The target is a fibronectin type-III domain-containing protein from Lactobacillales, possibly just one domain of it. Its site is the edge of a β-sheet, together with the adjoining sheet face and loops.

Target sequence: MHPNAPQNVTGVLNDGSISLSWDAVPKAQAYVIHYSNANQSDPHDATMMGYSEKTSWTLAAEDVPTLEPGNKIYLYVQAYNVLGKGKDEIEKARYLHDGPFIGSAWSRSVVLIKK

Starting minibinder, 94 residues: NLASNANGHIPQSIRDTAKRVIAMYLQGKSSLSEIMEYAEKNGIKIISMVPYDEDGEKYADVHVKDKDGNEYIGKFKVEYENGKPVATFLEKLN

Co-folded model of the target and the binder:
């Protein structure tokens, strides 16, 4: 059985950096963050991935996709009952995404607008 | 009655909670998780917060949802008093 979708995802865009936080999902061991380039509201375009073993995640400003003023970035959080494996966040997220594991439905989008 | 009020209203309790949330975040002494917990105890869930500079002034846009599912996006002016951030509500954006 897959975990429940993460709830109450909160996002902050500050000084070019993105921080997310959400409610812990029962039995979840890890979370994959999905996001896309600017103005891509279709979840199918959210192919970039982050990874967290906590209920928060930060993307450094230099790693955030280019945003012009007024652009929107859409982010989603997905829970897994299994830890990722790998030497860094990207490998751990890919391990979960490409493996035989069933993740939760994605959270509702967090939409952040570059001012 | 002003034109900005005719386009929408954010309840005072929500505005008061949102300005405290902005201050807590910018002060840097509370985690985002702790700030979300404070907001929830005061009847709102934070969806997003975006501090920014515009024309040499500081602002923050905050998107929240109340217990009834109503969503509000407010623009706040941020000023510093004795080194501490103070947010003042300017207008509803939605």
């Amino acid at each position: 059985m897959h975990p429940n979708a993460p709830q109450n995802v909160t996002g902050v865009l500050n000084d070019g950096s993105i921080s997310l936080s959400w409610d812990a999902v029962p039995k979840a061991q890890a979370y994959v963050i999905h996001y896309s380039n600017a103005n891509q509201s279709d979840p199918h375009d959210a192919t970039m991935m982050g990874y967290s073993e906590k209920t928060s995640w930060t993307l450094a400003a230099e790693d955030v996709p280019t945003l012009e003023p007024g652009n929107k970035i859409y982010l989603y959080v997905q829970a897994y009952n299994v830890l990722g494996k790998g030497k860094d966040e990207i490998e751990k997220a890919r391990y979960l995404h490409d493996g035989p594991f069933i993740g939760s439905a994605w959270s509702r989008s967090v939409v952040l607008i570059k001012k | 009655n002003l034109a900005s009020n005719a386009n929408g209203h954010i309840p005072q309790s929500i505005r008061d909670t949102a300005k405290r949330v902005i201050a807590m975040y910018l002060q840097g002494k509370s985690s985002l998780s702790e700030i979300m917990e404070y907001a929830e105890k005061n009847g709102i869930k934070i969806i997003s917060m975006v501090p920014y500079d515009e024309d040499g002034e500081k602002y923050a846009d905050v998107h929240v949802k109340d217990k009834d599912g109503n969503e509000y996006i407010g623009k706040f002016k941020v000023e510093y008093e004795n080194g501490k951030p103070v947010a003042t509500f300017l207008e509803k954006l939605n």

The binder's first strand pairs with the target backbone at G11 and L13, while its second and third helices cover the surface around target V12. A model's rating of the interface stands in for binding here, so all structures and outcomes are computed, not measured. Each design makes substitutions in the running best, which is initially the starting binder.

## Design 1

Problem: What does Y52E do in the binder's first strand?

Solution: Y52E brings a large predicted loss. The tyrosine lies against target K115, whereas the variant cannot be placed reliably on the target. Glutamate could in principle attract lysine, but apparently cannot replace the ring's broad surface.

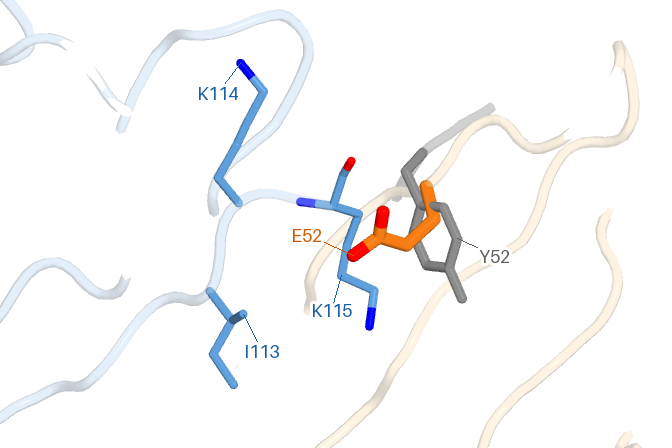
Y52E overlaid on the earlier pose, with the old side chain gray, the new one orange, and target I113, K114 and K115 blue. These views use one predicted model apiece and draw its polar contacts as dashes; the text counts only contacts that most of the models share.

## Design 2

Problem: How do E40R in the third helix and I46L in the first strand fare together?

Solution: Predicted affinity rises, and this becomes the running best. E40 puts a negative charge near target D23, while R40 forms a salt bridge with it. L46 keeps the backbone hydrogen bond and packing with target T10, and binder L32 shifts from target T10 to L20. Relieving repulsion plausibly helps, though neither substitution is tested alone.

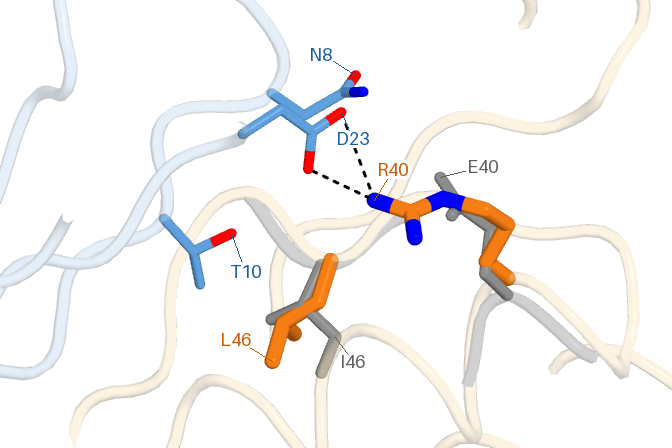
I46L and E40R with target N8, T10 and D23.

## Design 3

Problem: What follows from L32Q in the third helix?

Solution: L32Q is far less likely to bind, by the model. Leucine nestles against target V12, L20 and S21; with glutamine, no dependable bound arrangement emerges. A polar amide probably suits this partly nonpolar patch poorly.

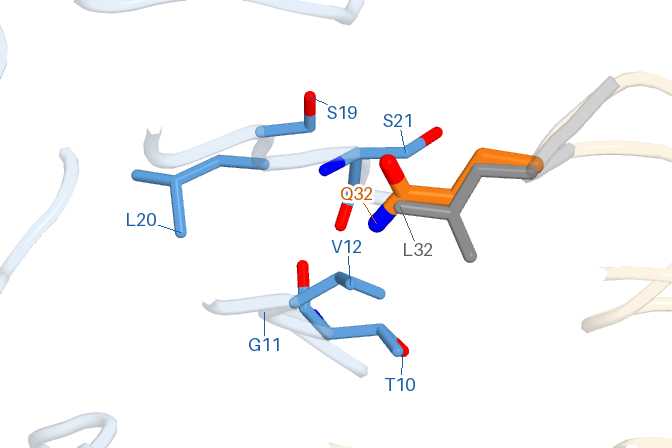
L32Q overlaid on the earlier pose, near target V12, L20 and S21.

## Design 4

Problem: What is the effect of I47L in the first strand?

Solution: Predicted affinity holds about level, so I47 stays. Both residues hydrogen-bond to target G11 backbone to backbone, which may explain why side-chain branching matters little.

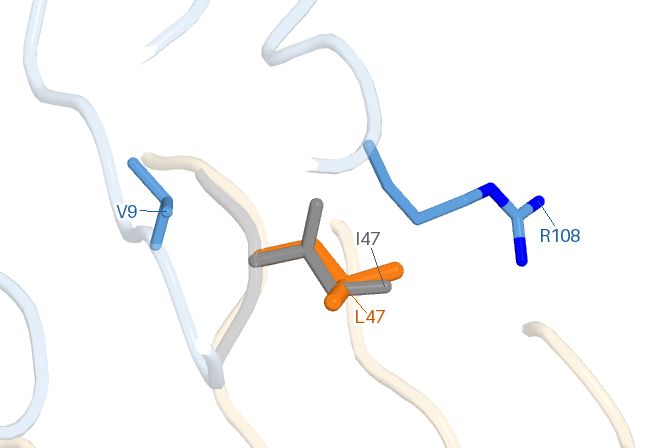
I47L with target V9 and R108.

## Design 5

Problem: What happens when M36L, in the third helix, accompanies I47L?

Solution: The modelled interaction gets weaker. L47 keeps the backbone pairing, and L36 touches target T10 but lacks methionine's reach to S21. Binder L32 also loses target L20, and binder R40 loses its salt bridge. Since I47L alone is neutral, M36L is the likelier cause.

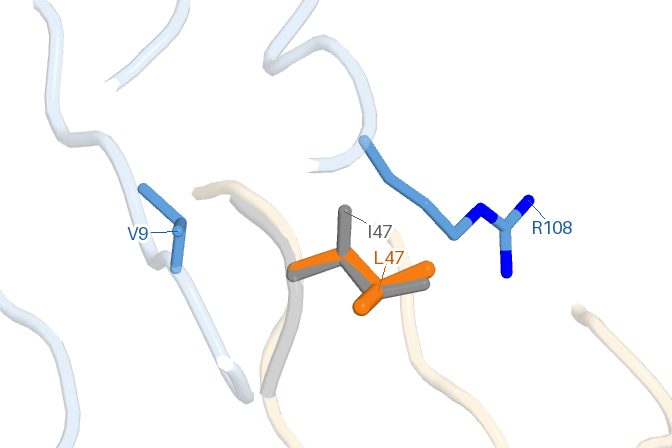
I47L beside target V9 and R108.

## Design 6

Problem: How does D61N in the second strand fare?

Solution: D61N is predicted to diminish binding sharply. Aspartate forms a salt bridge with target K115, while asparagine makes no lasting contact with the target. The two are similar in size, so the missing charge is the likely reason.

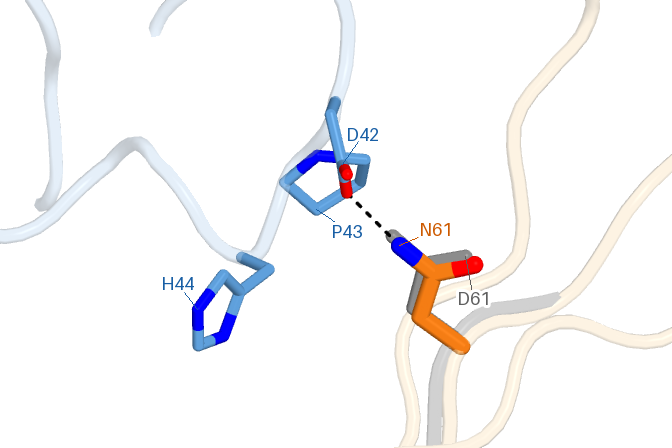
D61N with the old binder overlaid on the new pose, near target D42, P43 and H44.

## Design 7

Problem: What does P51I do in the first strand?

Solution: P51I gives a predicted gain and joins the running best. Isoleucine still rests against target N14 and adds a backbone hydrogen bond with target L13, although binder Y25 loses its hydrogen bond to target N14. Proline has no backbone NH to donate, so replacing it probably lets the strand pairing extend.

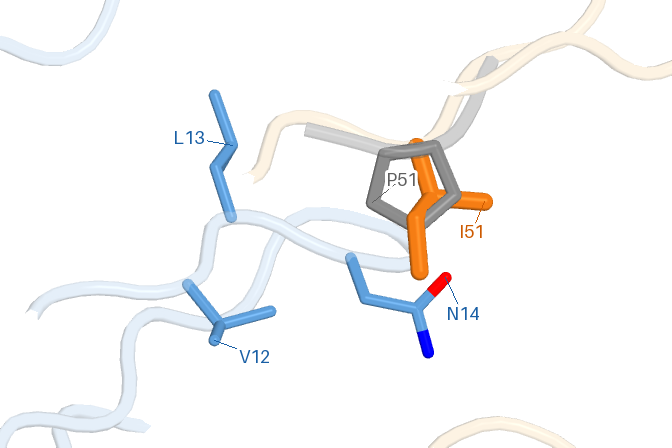
P51I with target V12, L13 and N14.

## Design 8

Problem: What comes of combining Y25L, S33A and M36I in the helices with M49V in the first strand?

Solution: The modelled interaction gets stronger, and all four are carried forward. L25 keeps target V12 but gives up N14, and I36 keeps target T10 but gives up S21. Position 33 still only grazes target S21, while V49 preserves the backbone pairing and the contact with target V12. These contacts do not explain the gain, and no single substitution can take the credit.

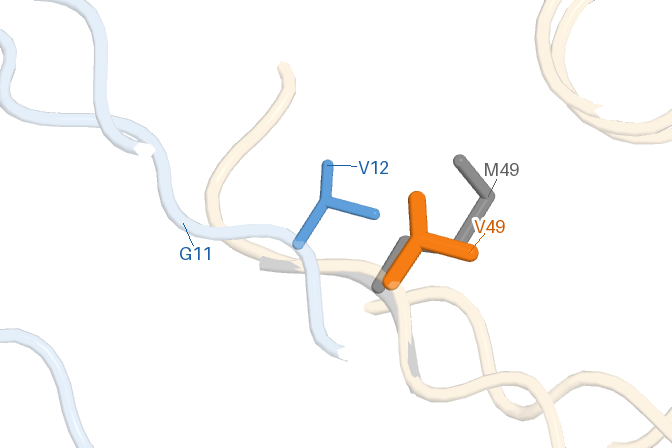
M49V with target G11 and V12.

## Design 9

Problem: How does the interface respond to L32Y?

Solution: Predicted affinity falls steeply. Leucine now touches target V12, S19, L20 and S21, of which tyrosine retains only V12 and S19. Binder V49 also loses target V12, suggesting that the ring is too bulky and disturbs nearby packing.

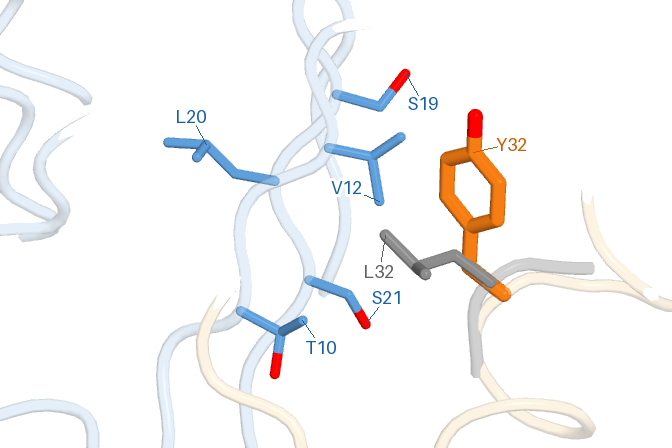
L32Y with target V12, S19, L20 and S21.

## Design 10

Problem: What about L32E at the same position?

Solution: L32E produces a predicted loss. Glutamate hydrogen-bonds to target S19 and S21 but gives up leucine's packing. The new bonds seemingly do not repay the lost nonpolar contact and the cost of taking a charge out of water.

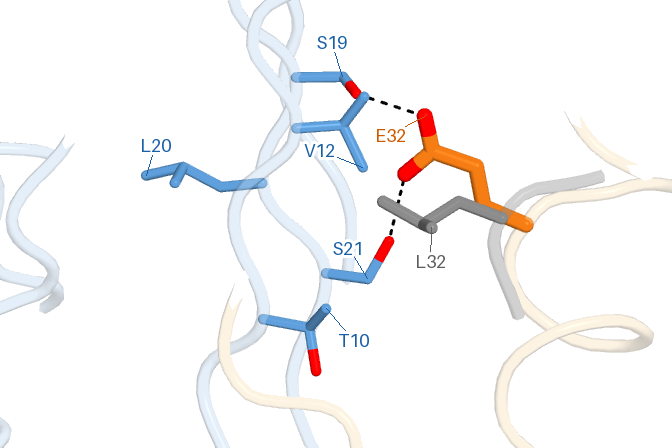
L32E with target V12, S19, L20 and S21.

## Design 11

Problem: What does I47L do in the present running best?

Solution: Predicted binding is essentially unchanged, and I47 stays. L47 keeps the pairing with target G11 and adds packing and a backbone hydrogen bond to target R108, while binder V50 reaches target L112. Extra contacts need not raise predicted affinity.

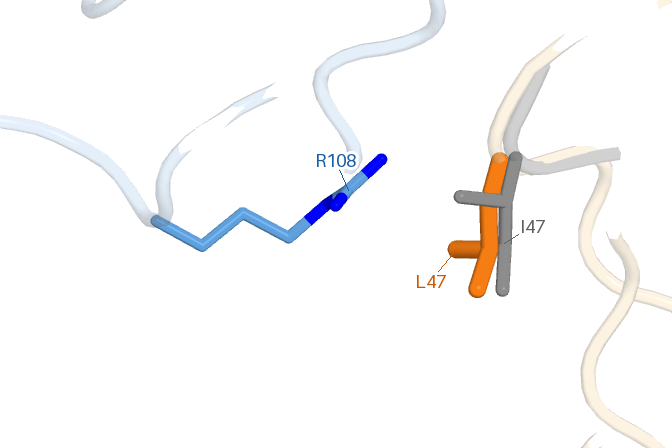
I47L with target R108.

## Design 12

Problem: How do V50K and D61S, in the first and second strands, fare?

Solution: The pair causes a large predicted loss. V50 contacts target L13 and D61 pairs with target K115, but the model finds no convincing placement for the variant. Removing the acid while adding a positive charge near that lysine may be responsible, though the effects are not separated.

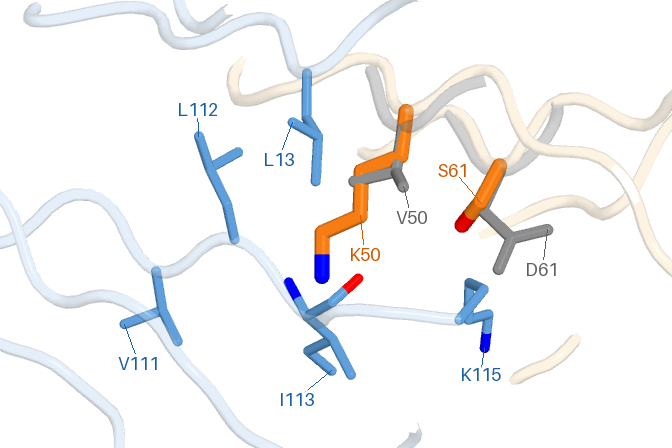
V50K and D61S overlaid on the earlier pose, near target L13, L112 and K115.

## Design 13

Problem: What is the effect of I36Y in the third helix?

Solution: I36Y is less likely to bind, by the model. Isoleucine sits on target T10; tyrosine instead touches and hydrogen-bonds to target N8, while binder L32 picks up target T10. The ring may be too large for isoleucine's place.

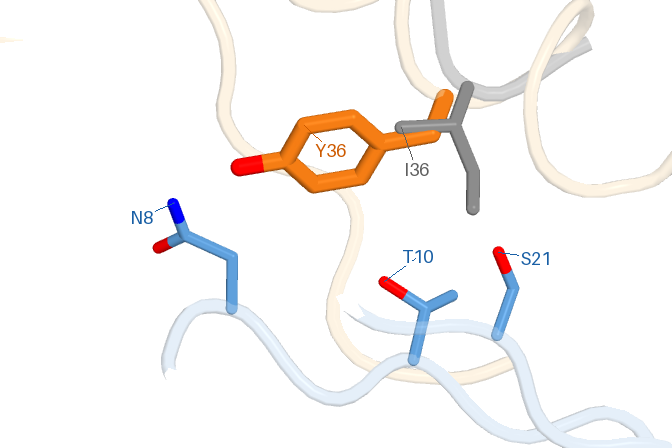
I36Y with target N8, T10 and S21.

## Design 14

Problem: What follows from L25G in the second helix with S48K in the first strand?

Solution: The modelled interaction gets much weaker. L25 covers target V12 and S48 brushes target G11, V111 and L112, whereas the variant has no reliable docked position. Glycine removes packing and may loosen the helix, and lysine may crowd the strand; either could be responsible.

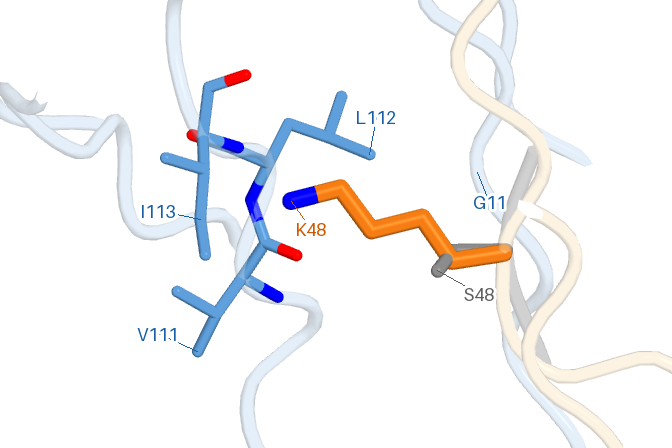
S48K overlaid on the earlier pose, near target G11, V111 and L112.

## Design 15

Problem: What happens when L25G comes with I47M, V50L and D61E in the strands?

Solution: Predicted affinity drops a long way. G25 loses target V12, while M47 keeps the backbone pairing. L50 extends beyond target L13 to L112 and K115, and E61 packs against target K115 with the salt bridge intact. The glycine is a reasonable suspect, but the larger residues at 50 and 61 may also fit poorly.

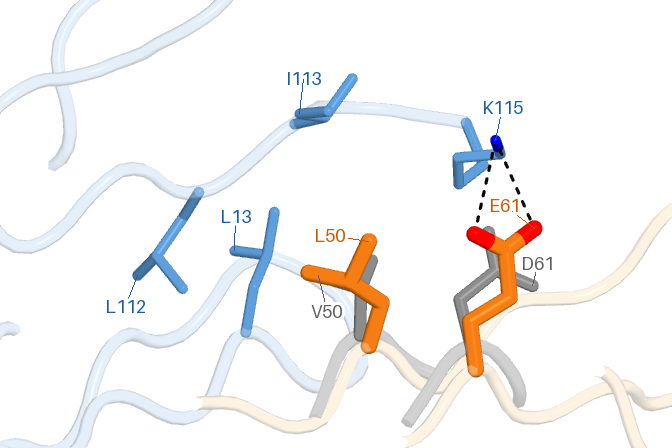
V50L and D61E with target L13, L112, I113 and K115.

## Design 16

Problem: What does V50W do on its own?

Solution: V50W is predicted to diminish binding greatly. Valine touches only target L13; tryptophan adds target L112, I113 and K115, plus a hydrogen bond to the I113 backbone. The contacts do not explain the loss, although crowding is possible.

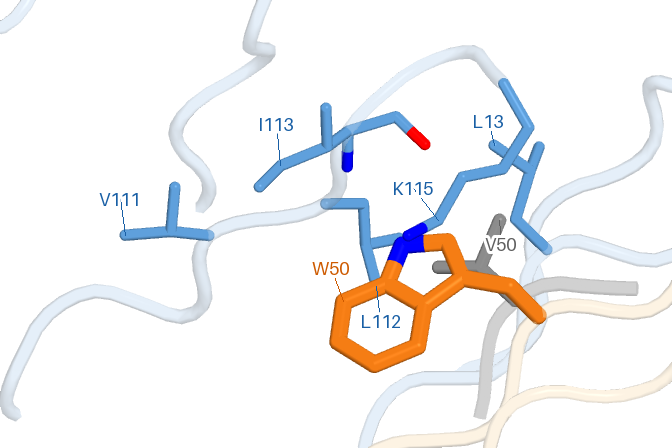
V50W with target L13, L112, I113 and K115.

## Design 17

Problem: How does L32Q fare with the first-strand substitutions K45Q, L46I and V49Y?

Solution: The result is a large predicted loss. In the running best, L32 covers the patch around target V12, K45 hydrogen-bonds to target N8, and L46 and V49 hold the target's edge strand. The variant yields no trustworthy complex. L32Q was very damaging alone and could suffice, though the others may contribute.

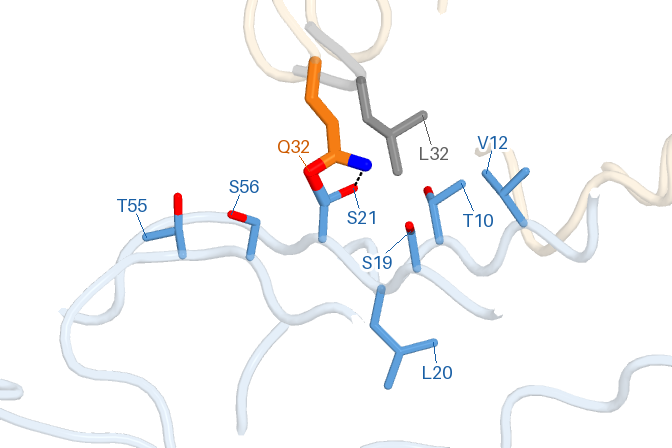
L32Q with target T10, V12, S19, L20 and S21.

## Design 18

Problem: What comes of I36M, K45Q and V49M, together with K84E in the fourth strand?

Solution: The modelled interaction stays about as strong, and the running best is kept. M36 adds target S21 to its T10 contact, Q45 still hydrogen-bonds to target N8, and M49 matches valine's contacts. Position 84 has no stable target contact either way. Preserving each interface role probably explains the tolerance.

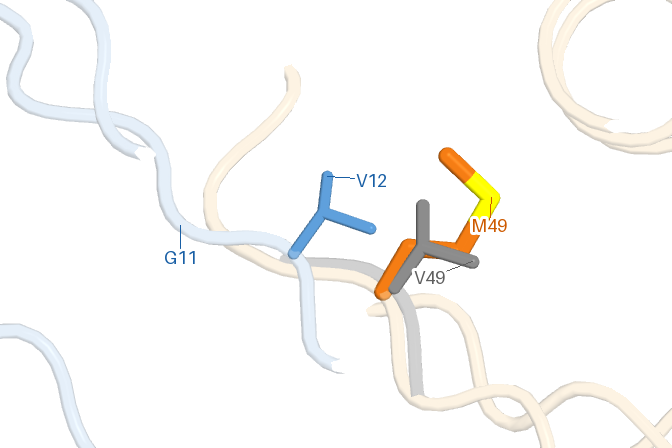
V49M with target G11 and V12.

## Design 19

Problem: What do L46Q, I47T, V50W and I51T do along the first strand?

Solution: By the model, this design is much less likely to bind. Q46 moves from target T10 to N8 and V9, and T47 bonds to target T10 instead of G11. W50 spreads onto target L112, I113 and K115, while T51 keeps its contacts and adds a hydrogen bond to target N14. Binder K45 loses its bond to target N8, and binder V49 its packing against target V12. The pairing appears distorted, though V50W alone could account for the loss.

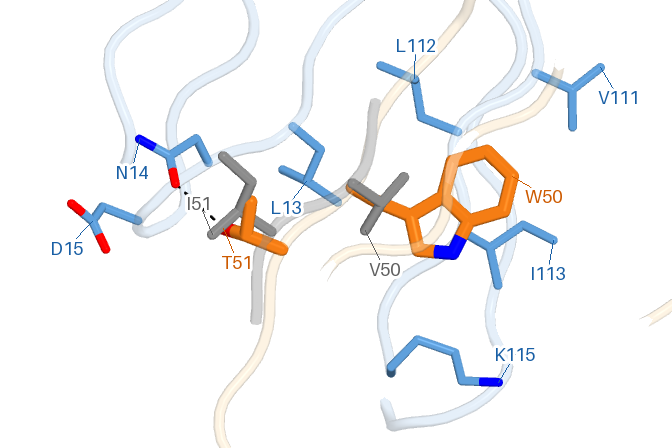
V50W and I51T with target L13, N14, L112 and K115.

## What the predictions favor

The overall best is design 8, which carries Y25L, S33A, M36I, E40R, I46L, M49V and P51I. It shows a large predicted gain over the start, with a confidently modelled interface.

Its sequence: NLASNANGHIPQSIRDTAKRVIAMLLQGKSSLAEIIEYARKNGIKLISVVIYDEDGEKYADVHVKDKDGNEYIGKFKVEYENGKPVATFLEKLN

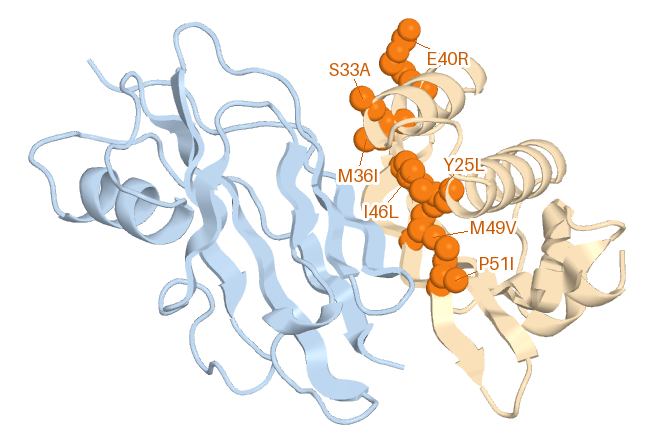
The whole final complex, with the target pale blue, the binder pale orange and side chains that differ from the start as orange spheres.

The predictions favor a binder strand that extends the target's sheet, with the backbone at 46, 47, 49 and 51 bonding to target T10, G11 and L13. Isoleucine is preferred to proline at 51, while 47 accepts isoleucine or leucine and 49 appears to accept valine or methionine.

Beside that strand, they favor moderately sized nonpolar side chains: L25 on target V12, L32 across target V12, S19, L20 and S21, isoleucine or methionine at 36 on target T10, and V50 on target L13. Target K115 is best met by both the ring of binder Y52 and the negative charge of binder D61, and either lysine or glutamine at 45 can hydrogen-bond to target N8. Arginine at 40 avoids a like charge near target D23, although its salt bridge is not among the final contacts.

The predictions argue against polar or aromatic residues at 32, leucine or tyrosine at 36, tryptophan at 50, glutamate at 52 and loss of the charge at 61. Glycine at 25 and lysine at 48 or 50 are also suspect, though they appear only in combinations.